The target is a transglycosylase SLT domain-containing protein from Candidatus Saccharibacteria.

Target sequence: MRPALLKPKVAAVEAHTSASPKAAVEAAGADVCEGFRPLVAKYDWNVDIAMAVMKAESGCRTNTLGRNTNGTNDAGLFQVNSIHDTTDRRYQPEHNVALAYKIYAARSKWDSSGWKAWSVCLNGKVKCY

Starting nanobody, numbered sequentially along the chain: QVQLVESGGGLVQPGGSLRLSCAASGSFSNDYLYGWYRQAPGKQRELVAHISSDGNTKYADSVKGRFTISRDNAKNTVYLQMNSLKPEDTAVYYCNEILFLALLFDDDDDDEYTSWGQGTQVTVSS

This is the structural model for those sequences.
Amino acid sequence: MRPALLKPKVAAVEAHTSASPKAAVEAAGADVCEGFRPLVAKYDWNVDIAMAVMKAESGCRTNTLGRNTNGTNDAGLFQVNSIHDTTDRRYQPEHNVALAYKIYAARSKWDSSGWKAWSVCLNGKVKCY
Amino acid sequence: QVQLVESGGGLVQPGGSLRLSCAASGSFSNDYLYGWYRQAPGKQRELVAHISSDGNTKYADSVKGRFTISRDNAKNTVYLQMNSLKPEDTAVYYCNEILFLALLFDDDDDDEYTSWGQGTQVTVSS
């Protein structure tokens, strides 16, 4: 069975339609992270915390890849683990952020904070809760 | 995903106690919810208890007050302490892990996001 079946049911992937994702980032000025704020703000989480987590995880770079010792990897803006989605869609900003929100929301139903899904929150690199 | 191995089942008289263990072959994943299910002959598999990484628990109504789920992260082991056992608790008990994200989606195809142990038999009879 493929673990990639966990596709977000939110809005369609926009990576190919973002003919100028670089232009949008440059329009946000010297802080590349701020160019993603409109996207991050679409979801029901603390936007400032989400921006801080994204920066700590990827430096706000869409193509960031982390390898884990258990054979999984973390990809994209929020470093979403391959157990949630093995596809290259994790490098697409809208897909990555949408999936990150679903992970956050699912976790919030069971733990004291949905941010417990990110190690930068667990180890205190970001003050998430 | 890690392998899950249950142990601690057996034959016990009504009113007795058993402690089930579920050992993971590797480290627990922060992305998974751990739990116990059971299946009696001729019945559907049913939830017994869940435990989250924060230690939050949920129980089926039929076992509340009698069963306790716990976890030991250092040993990568989940436990089910079963007290005041009744004949209707007779079943094969399965440990599982399920991806937190899968709990938001339609349950029709949760098997892809769930790992199960092989099960341990619990029999409650005089």

All structures and changes in binding described here are a model's predictions, not laboratory measurements.

Trial 1 makes the swap Asn30→Asp in the binder's CDR1. Asn30 hydrogen-bonds to target Arg107 and to the backbone of target Lys116. By the model, the variant is less likely to bind than the starting design. Asp30 keeps only its backbone hydrogen bond to Arg107, the pose shifts, and binder Asp54 and Leu103 also lose contacts. A likely reason is that aspartate, unlike asparagine, has no side-chain donor to offer a backbone carbonyl.

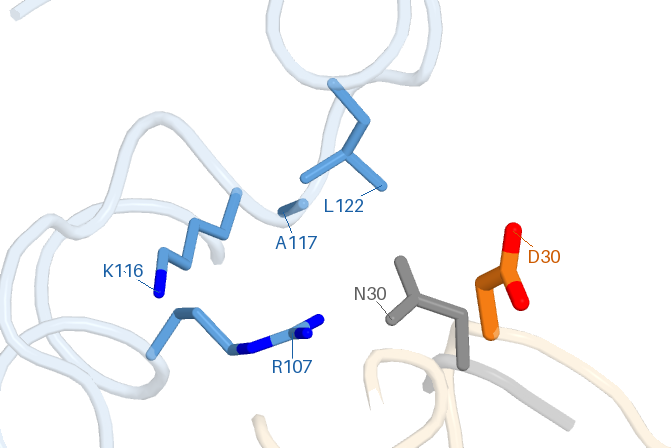
Asn30→Asp near target Arg107, Lys116, Ala117 and Leu122, with the old side chain gray, the new one orange and target residues blue. Each close-up shows one of several predicted models, with close polar atoms joined by dashes; only those that persist from model to model count as bonds in the text.

Trial 2 makes Leu101→Tyr/Leu103→Pro in CDR3. Leu101 packs against target His84, Lys102 and Ile103, and Leu103 against target Trp110. The predicted chance of binding falls sharply, and the model cannot place the binder reliably. Proline may distort the loop, or tyrosine may fit poorly, but their effects cannot be separated.

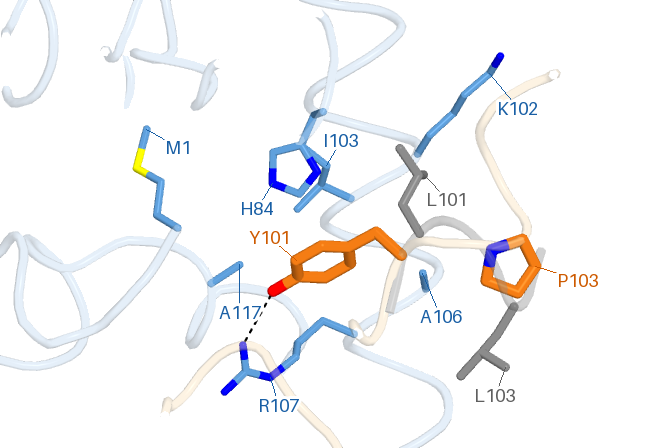
Leu101→Tyr/Leu103→Pro, with target residues including His84, Lys102 and Ile103.

Trial 3 combines Asn30→Asp/Asp31→Gln/His50→Val/Glu112→Phe. Asn30 bonds to target Arg107 and Lys116, Asp31 rests on target His84, and His50 in CDR2 rests on target Trp110. Glu112 in CDR3 has no lasting contact. The model rates this design less likely to bind. In a shifted pose, Gln31 bonds to target Arg107 and Ala117, Val50 stays on Trp110, and Phe112 reaches target Ile83. Asp30 gains packing on target Leu122 but again loses the side-chain hydrogen bonds, a loss the new contacts may not repay.

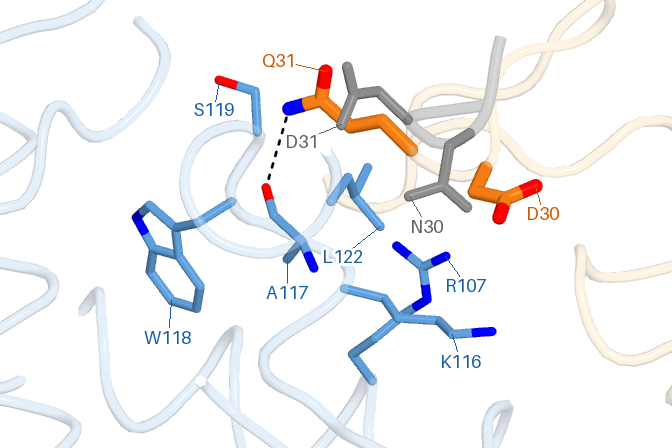
Asn30→Asp/Asp31→Gln near target Arg107, Lys116, Ala117 and Leu122, with the old binder laid onto the new pose.

Trial 4 tests Tyr32→Phe/Phe100→Leu. Tyr32 in CDR1 lies against target Ile83, while Phe100 in CDR3 lies against target Arg107 and Trp110. Binding becomes much less likely in the model, and no dependable pose emerges. The pair removes a hydroxyl and an aromatic ring, and this trial alone cannot say which matters.

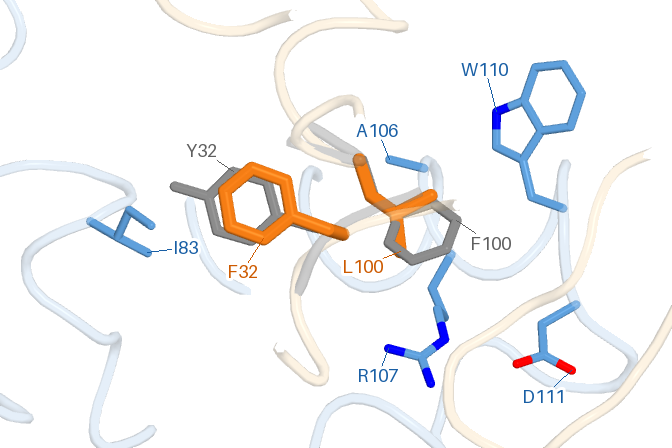
Tyr32→Phe/Phe100→Leu, with target residues including Ile83, Arg107 and Trp110.

Trial 5 makes Phe100→Asp/Ala102→Trp in CDR3. Phe100 packs on target Arg107 and Trp110, whereas Ala102 has no consistent partner. The model finds the variant far less likely to bind and leaves its placement uncertain. Aspartate could in principle pair with Arg107, but it may be costly to bury where a nonpolar group sat. The bulk of the added tryptophan could also contribute.

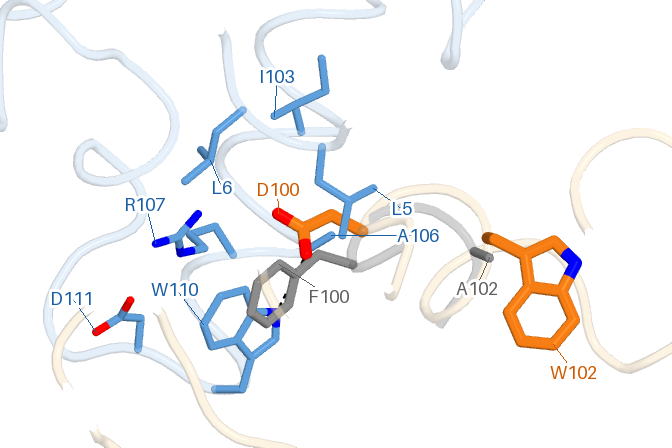
Phe100→Asp/Ala102→Trp, with target residues including Ala106, Arg107 and Trp110.

Trial 6 pairs Lys58→Asn/Leu104→Phe. Lys58 in CDR2 lies along target Trp110, and Leu104 in CDR3 contacts target Lys102, Ala106 and Lys109. The result is less likely to bind, by the model. The pose moves, Asn58 only grazes Trp110, and Phe104 sits on target Lys102 and Ala105. The shorter side chain at 58 probably covers the tryptophan less well, though neither swap is tested alone.

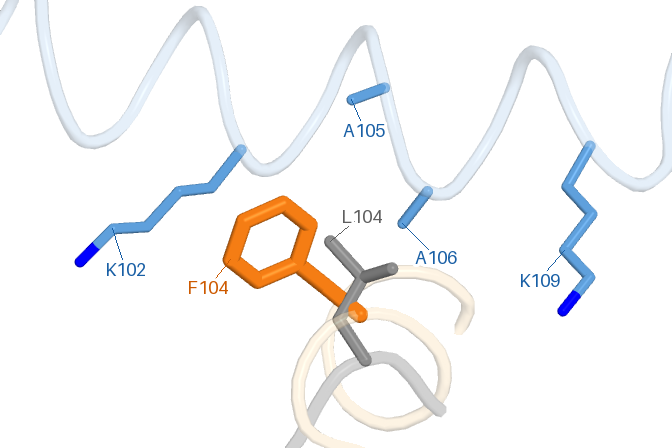
Leu104→Phe beside target Lys102, Ala105, Ala106 and Lys109.

Trial 7 makes Phe100→Leu alone, replacing the ring that rests on target Arg107 and Trp110. Modelled binding is far less likely, with no reliable pose. This swap is therefore enough to reproduce the drop in trial 4. The starting interface seems to depend on the ring, whose flat face suits both arginine and tryptophan.

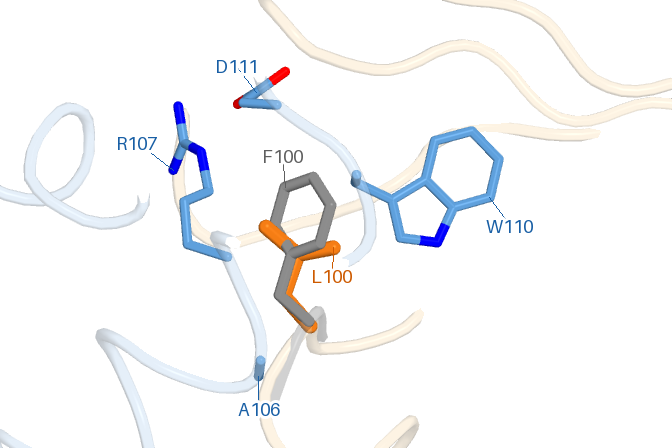
Phe100→Leu beside target Ala106, Arg107, Trp110 and Asp111.

Trial 8 makes Asp31→Tyr in CDR1, where Asp31 touches only target His84. The model finds this variant more likely to bind, and it replaces the starting design as the best design so far. Tyr31 keeps His84 and extends to target Asn81 and Ile83. The ring probably covers this partly nonpolar loop better than a short, charged side chain can.

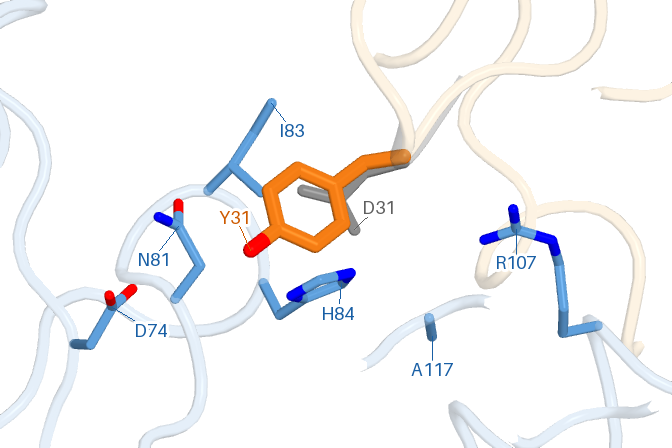
Asp31→Tyr, with target residues including Asn81, Ile83 and His84.

Trial 9 applies Phe100→Leu to the design carrying Tyr31, in which Phe100 still contacts target Arg107 and Trp110. By the model, it is less likely to bind than the best design so far. This time a pose holds, and Leu100 touches the same residues as the ring did. Leucine presumably covers them less fully, but the added packing of Tyr31 appears to make the swap easier to tolerate.

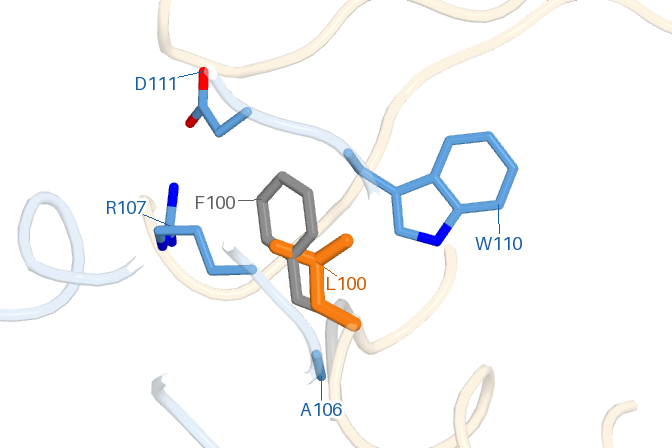
Phe100→Leu in the Tyr31 design, beside target Ala106, Arg107, Trp110 and Asp111.

Trial 10 combines Tyr31→His/Lys58→Asn/Leu99→Thr/Leu101→Phe. Tyr31 covers target Asn81, Ile83 and His84, and Lys58 contacts target Trp110. In CDR3, Leu99 packs on target Ile83 and His84, and Leu101 on target His84, Lys102 and Ile103. The predicted likelihood of binding drops steeply. Asn58 stays on Trp110, but the pose shifts, His31 loses His84 and Thr99 makes no stable contact. Phe101 also leaves His84, settling on target Leu99, Lys102, Ile103 and Ala106. Uncovering His84 is a plausible cause, although no single swap can be blamed.

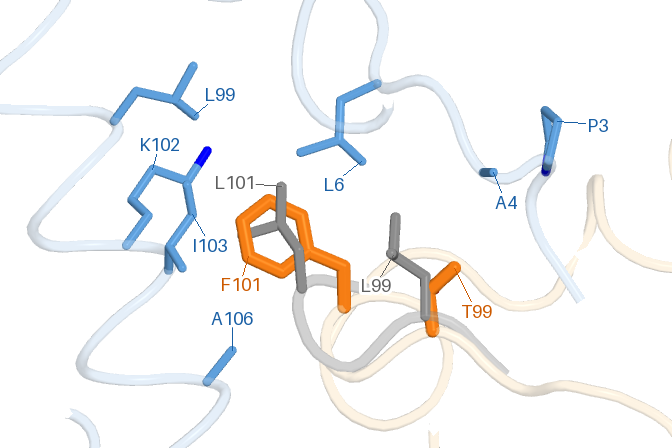
Leu99→Thr/Leu101→Phe, with target residues including Leu99, Lys102, Ile103 and Ala106.

Trial 11 makes Tyr31→Phe/Ser52→Asn/Asn56→Arg/Leu103→Tyr. Tyr31 packs on target Asn81, Ile83 and His84, and Leu103 on target Trp110. In CDR2, Ser52 hydrogen-bonds to target Asp111, while Asn56 now only brushes Trp110 and Asp111. This design is much less likely to bind, by the model. Phe31 and Tyr103 keep the old contacts, Asn52 bonds to Asp111 and the Trp110 backbone, and Arg56 rests on target Ser112. However, binder Ser53 loses its bond to Asp111, and binder Asp54 loses its packing there and its bond to the Ser112 backbone. The larger CDR2 residues may disturb this closely fitted polar network.

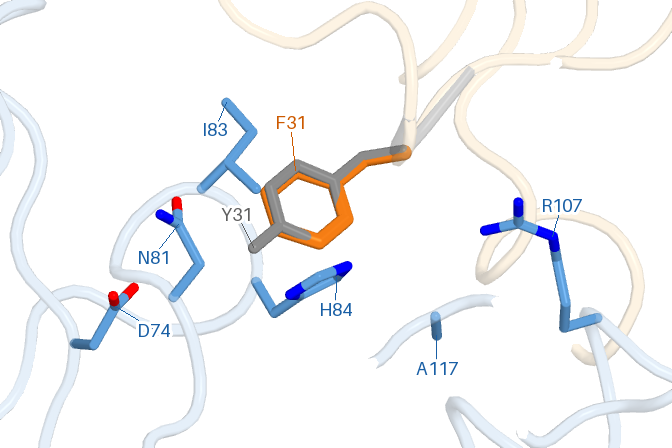
Tyr31→Phe, with target residues including Asn81, Ile83 and His84.

Trial 12 makes Ser52→Phe alone, at the CDR2 serine that bonds to target Asp111. The model judges binding far less likely and settles on no trustworthy pose. Phenylalanine cannot supply that hydrogen bond and is probably too large for the site. Together with trial 11, this suggests that position 52 needs to be small as well as polar.

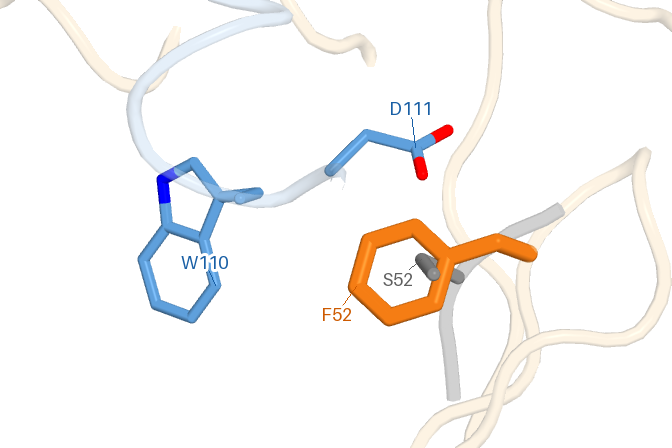
Ser52→Phe beside target Trp110 and Asp111.

Trial 13 makes Asn30→Tyr, replacing the side chain that bonds to target Arg107 and the Lys116 backbone. The variant comes out less likely to bind in the model. Tyr30 retains the backbone bond to Arg107 and packs on target Ala117 and Leu122, but forms no side-chain hydrogen bond. As with aspartate, losing a bond to the target backbone seems to cost more than packing returns.

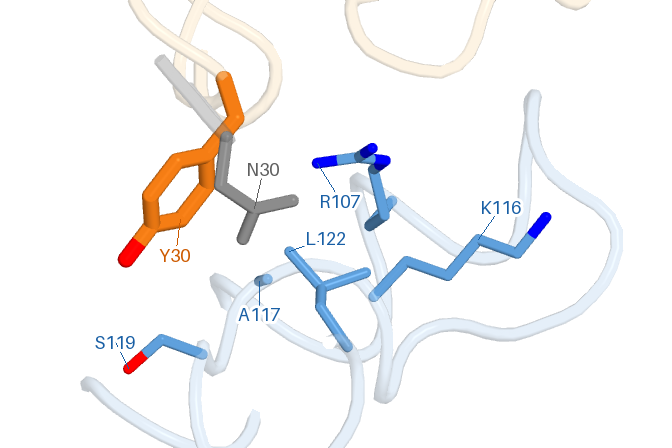
Asn30→Tyr, with target residues including Arg107, Lys116, Ala117 and Leu122.

Trial 14 combines Asn30→Arg/Asn56→Thr/Phe100→Leu/Phe105→Tyr. Asn30 bonds to target Arg107 and Lys116, Asn56 lightly touches target Trp110 and Asp111, and Phe100 packs on Arg107 and Trp110. Phe105 in CDR3 has no persistent contact in this design. By the model, the combination is more likely to bind, and all four swaps join Tyr31 in the best design so far. Arg30 keeps the backbone bond to Arg107 and bonds to the backbone of target Ala117, plausibly filling the donor role that aspartate and tyrosine did not. Thr56 remains marginal, Leu100 keeps the old partners, and Tyr105 reaches target Pro3. Since Leu100 alone was unfavorable, the gain probably comes from the other swaps or from their interplay with it.

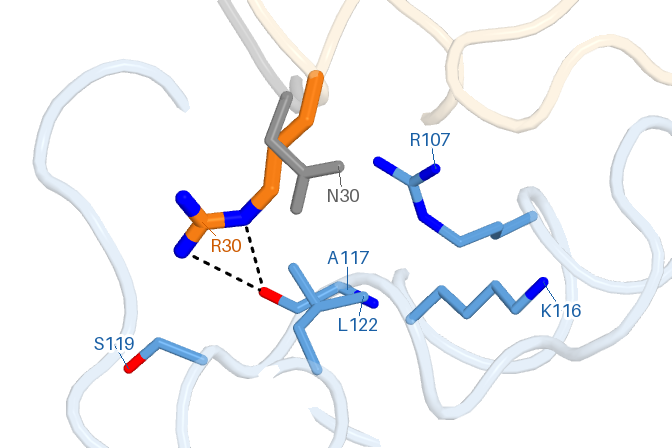
Asn30→Arg, with target residues including Arg107, Lys116 and Ala117.

Trial 15 makes Leu100→Ile/Leu104→Tyr in CDR3. Leu100 contacts target Arg107 and Trp110, and Leu104 now contacts target Lys102 and Ala106. The predicted chance of binding rises, and both swaps are kept. Ile100 trades Trp110 for Ala106 while staying on Arg107, and Tyr104 adds target Ala105, although binder Ser53 loses its bond to target Asp111. The pair may fit the target helix more closely, with the small alanines leaving room for a ring. Neither swap can be credited separately, and Phe104 was part of an unfavorable pair in trial 6.

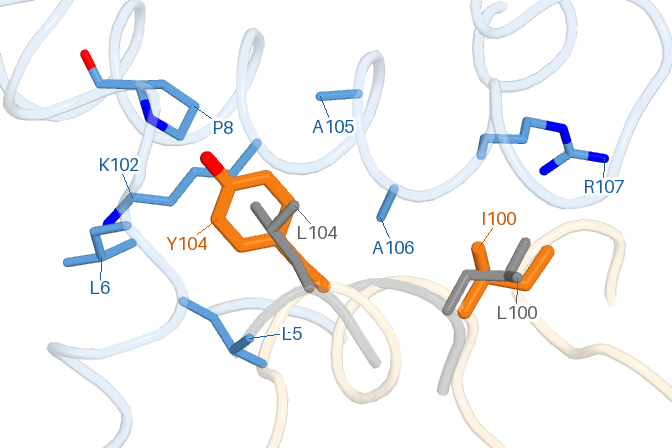
Leu100→Ile/Leu104→Tyr, with target residues including Lys102, Ala105, Ala106 and Arg107.

The design from trial 15 is the best overall, carrying Asn30→Arg/Asp31→Tyr/Asn56→Thr/Phe100→Ile/Leu104→Tyr/Phe105→Tyr. The model is confident of its interface and finds it far more likely to bind than the starting design.

Final sequence: QVQLVESGGGLVQPGGSLRLSCAASGSFSRYYLYGWYRQAPGKQRELVAHISSDGTTKYADSVKGRFTISRDNAKNTVYLQMNSLKPEDTAVYYCNEILILALYYDDDDDDEYTSWGQGTQVTVSS

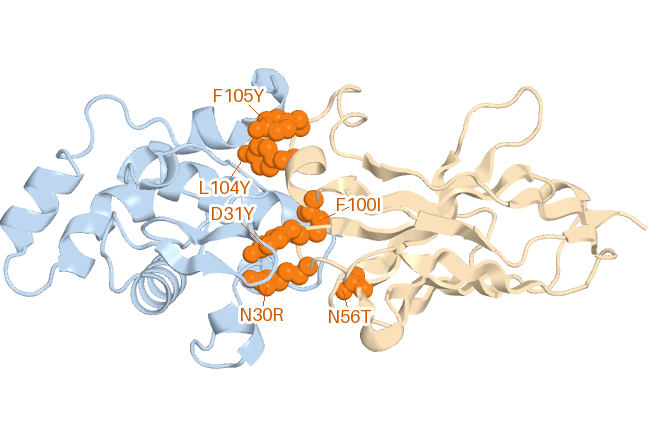
The final complex, with the target pale blue, the binder pale orange and side chains that differ from the start shown as orange spheres.

Against this target, the predictions favor broad nonpolar packing bordered by well-placed hydrogen bonds. The target loop bearing Asn81, Ile83 and His84 is best covered by binder Tyr31, the only swap shown to help on its own, supported by Tyr32, Leu99 and Leu101. The target helix from Lys102 to Arg107 takes hydrophobic or aromatic side chains at binder positions 100, 101 and 104, while Tyr105 finishes against target Leu6. Target Trp110 is covered by binder Leu33, His50, Lys58 and Leu103.

At the polar edges, the predictions favor a donor at binder position 30, asparagine or arginine, that reaches the backbone of target Lys116 or Ala117. They also favor a small serine at 52 against target Asp111. Binder Ser53 bonds to target Arg107 and binder Asp54 forms a salt bridge with target Lys116, though neither was varied.

The model disfavors aspartate or tyrosine at 30, bulk at 52, and combinations that uncover target His84 or put aspartate at 100 or proline at 103. Position 100 depends on context: giving up its ring is costly alone, and appears in improved designs only alongside other swaps.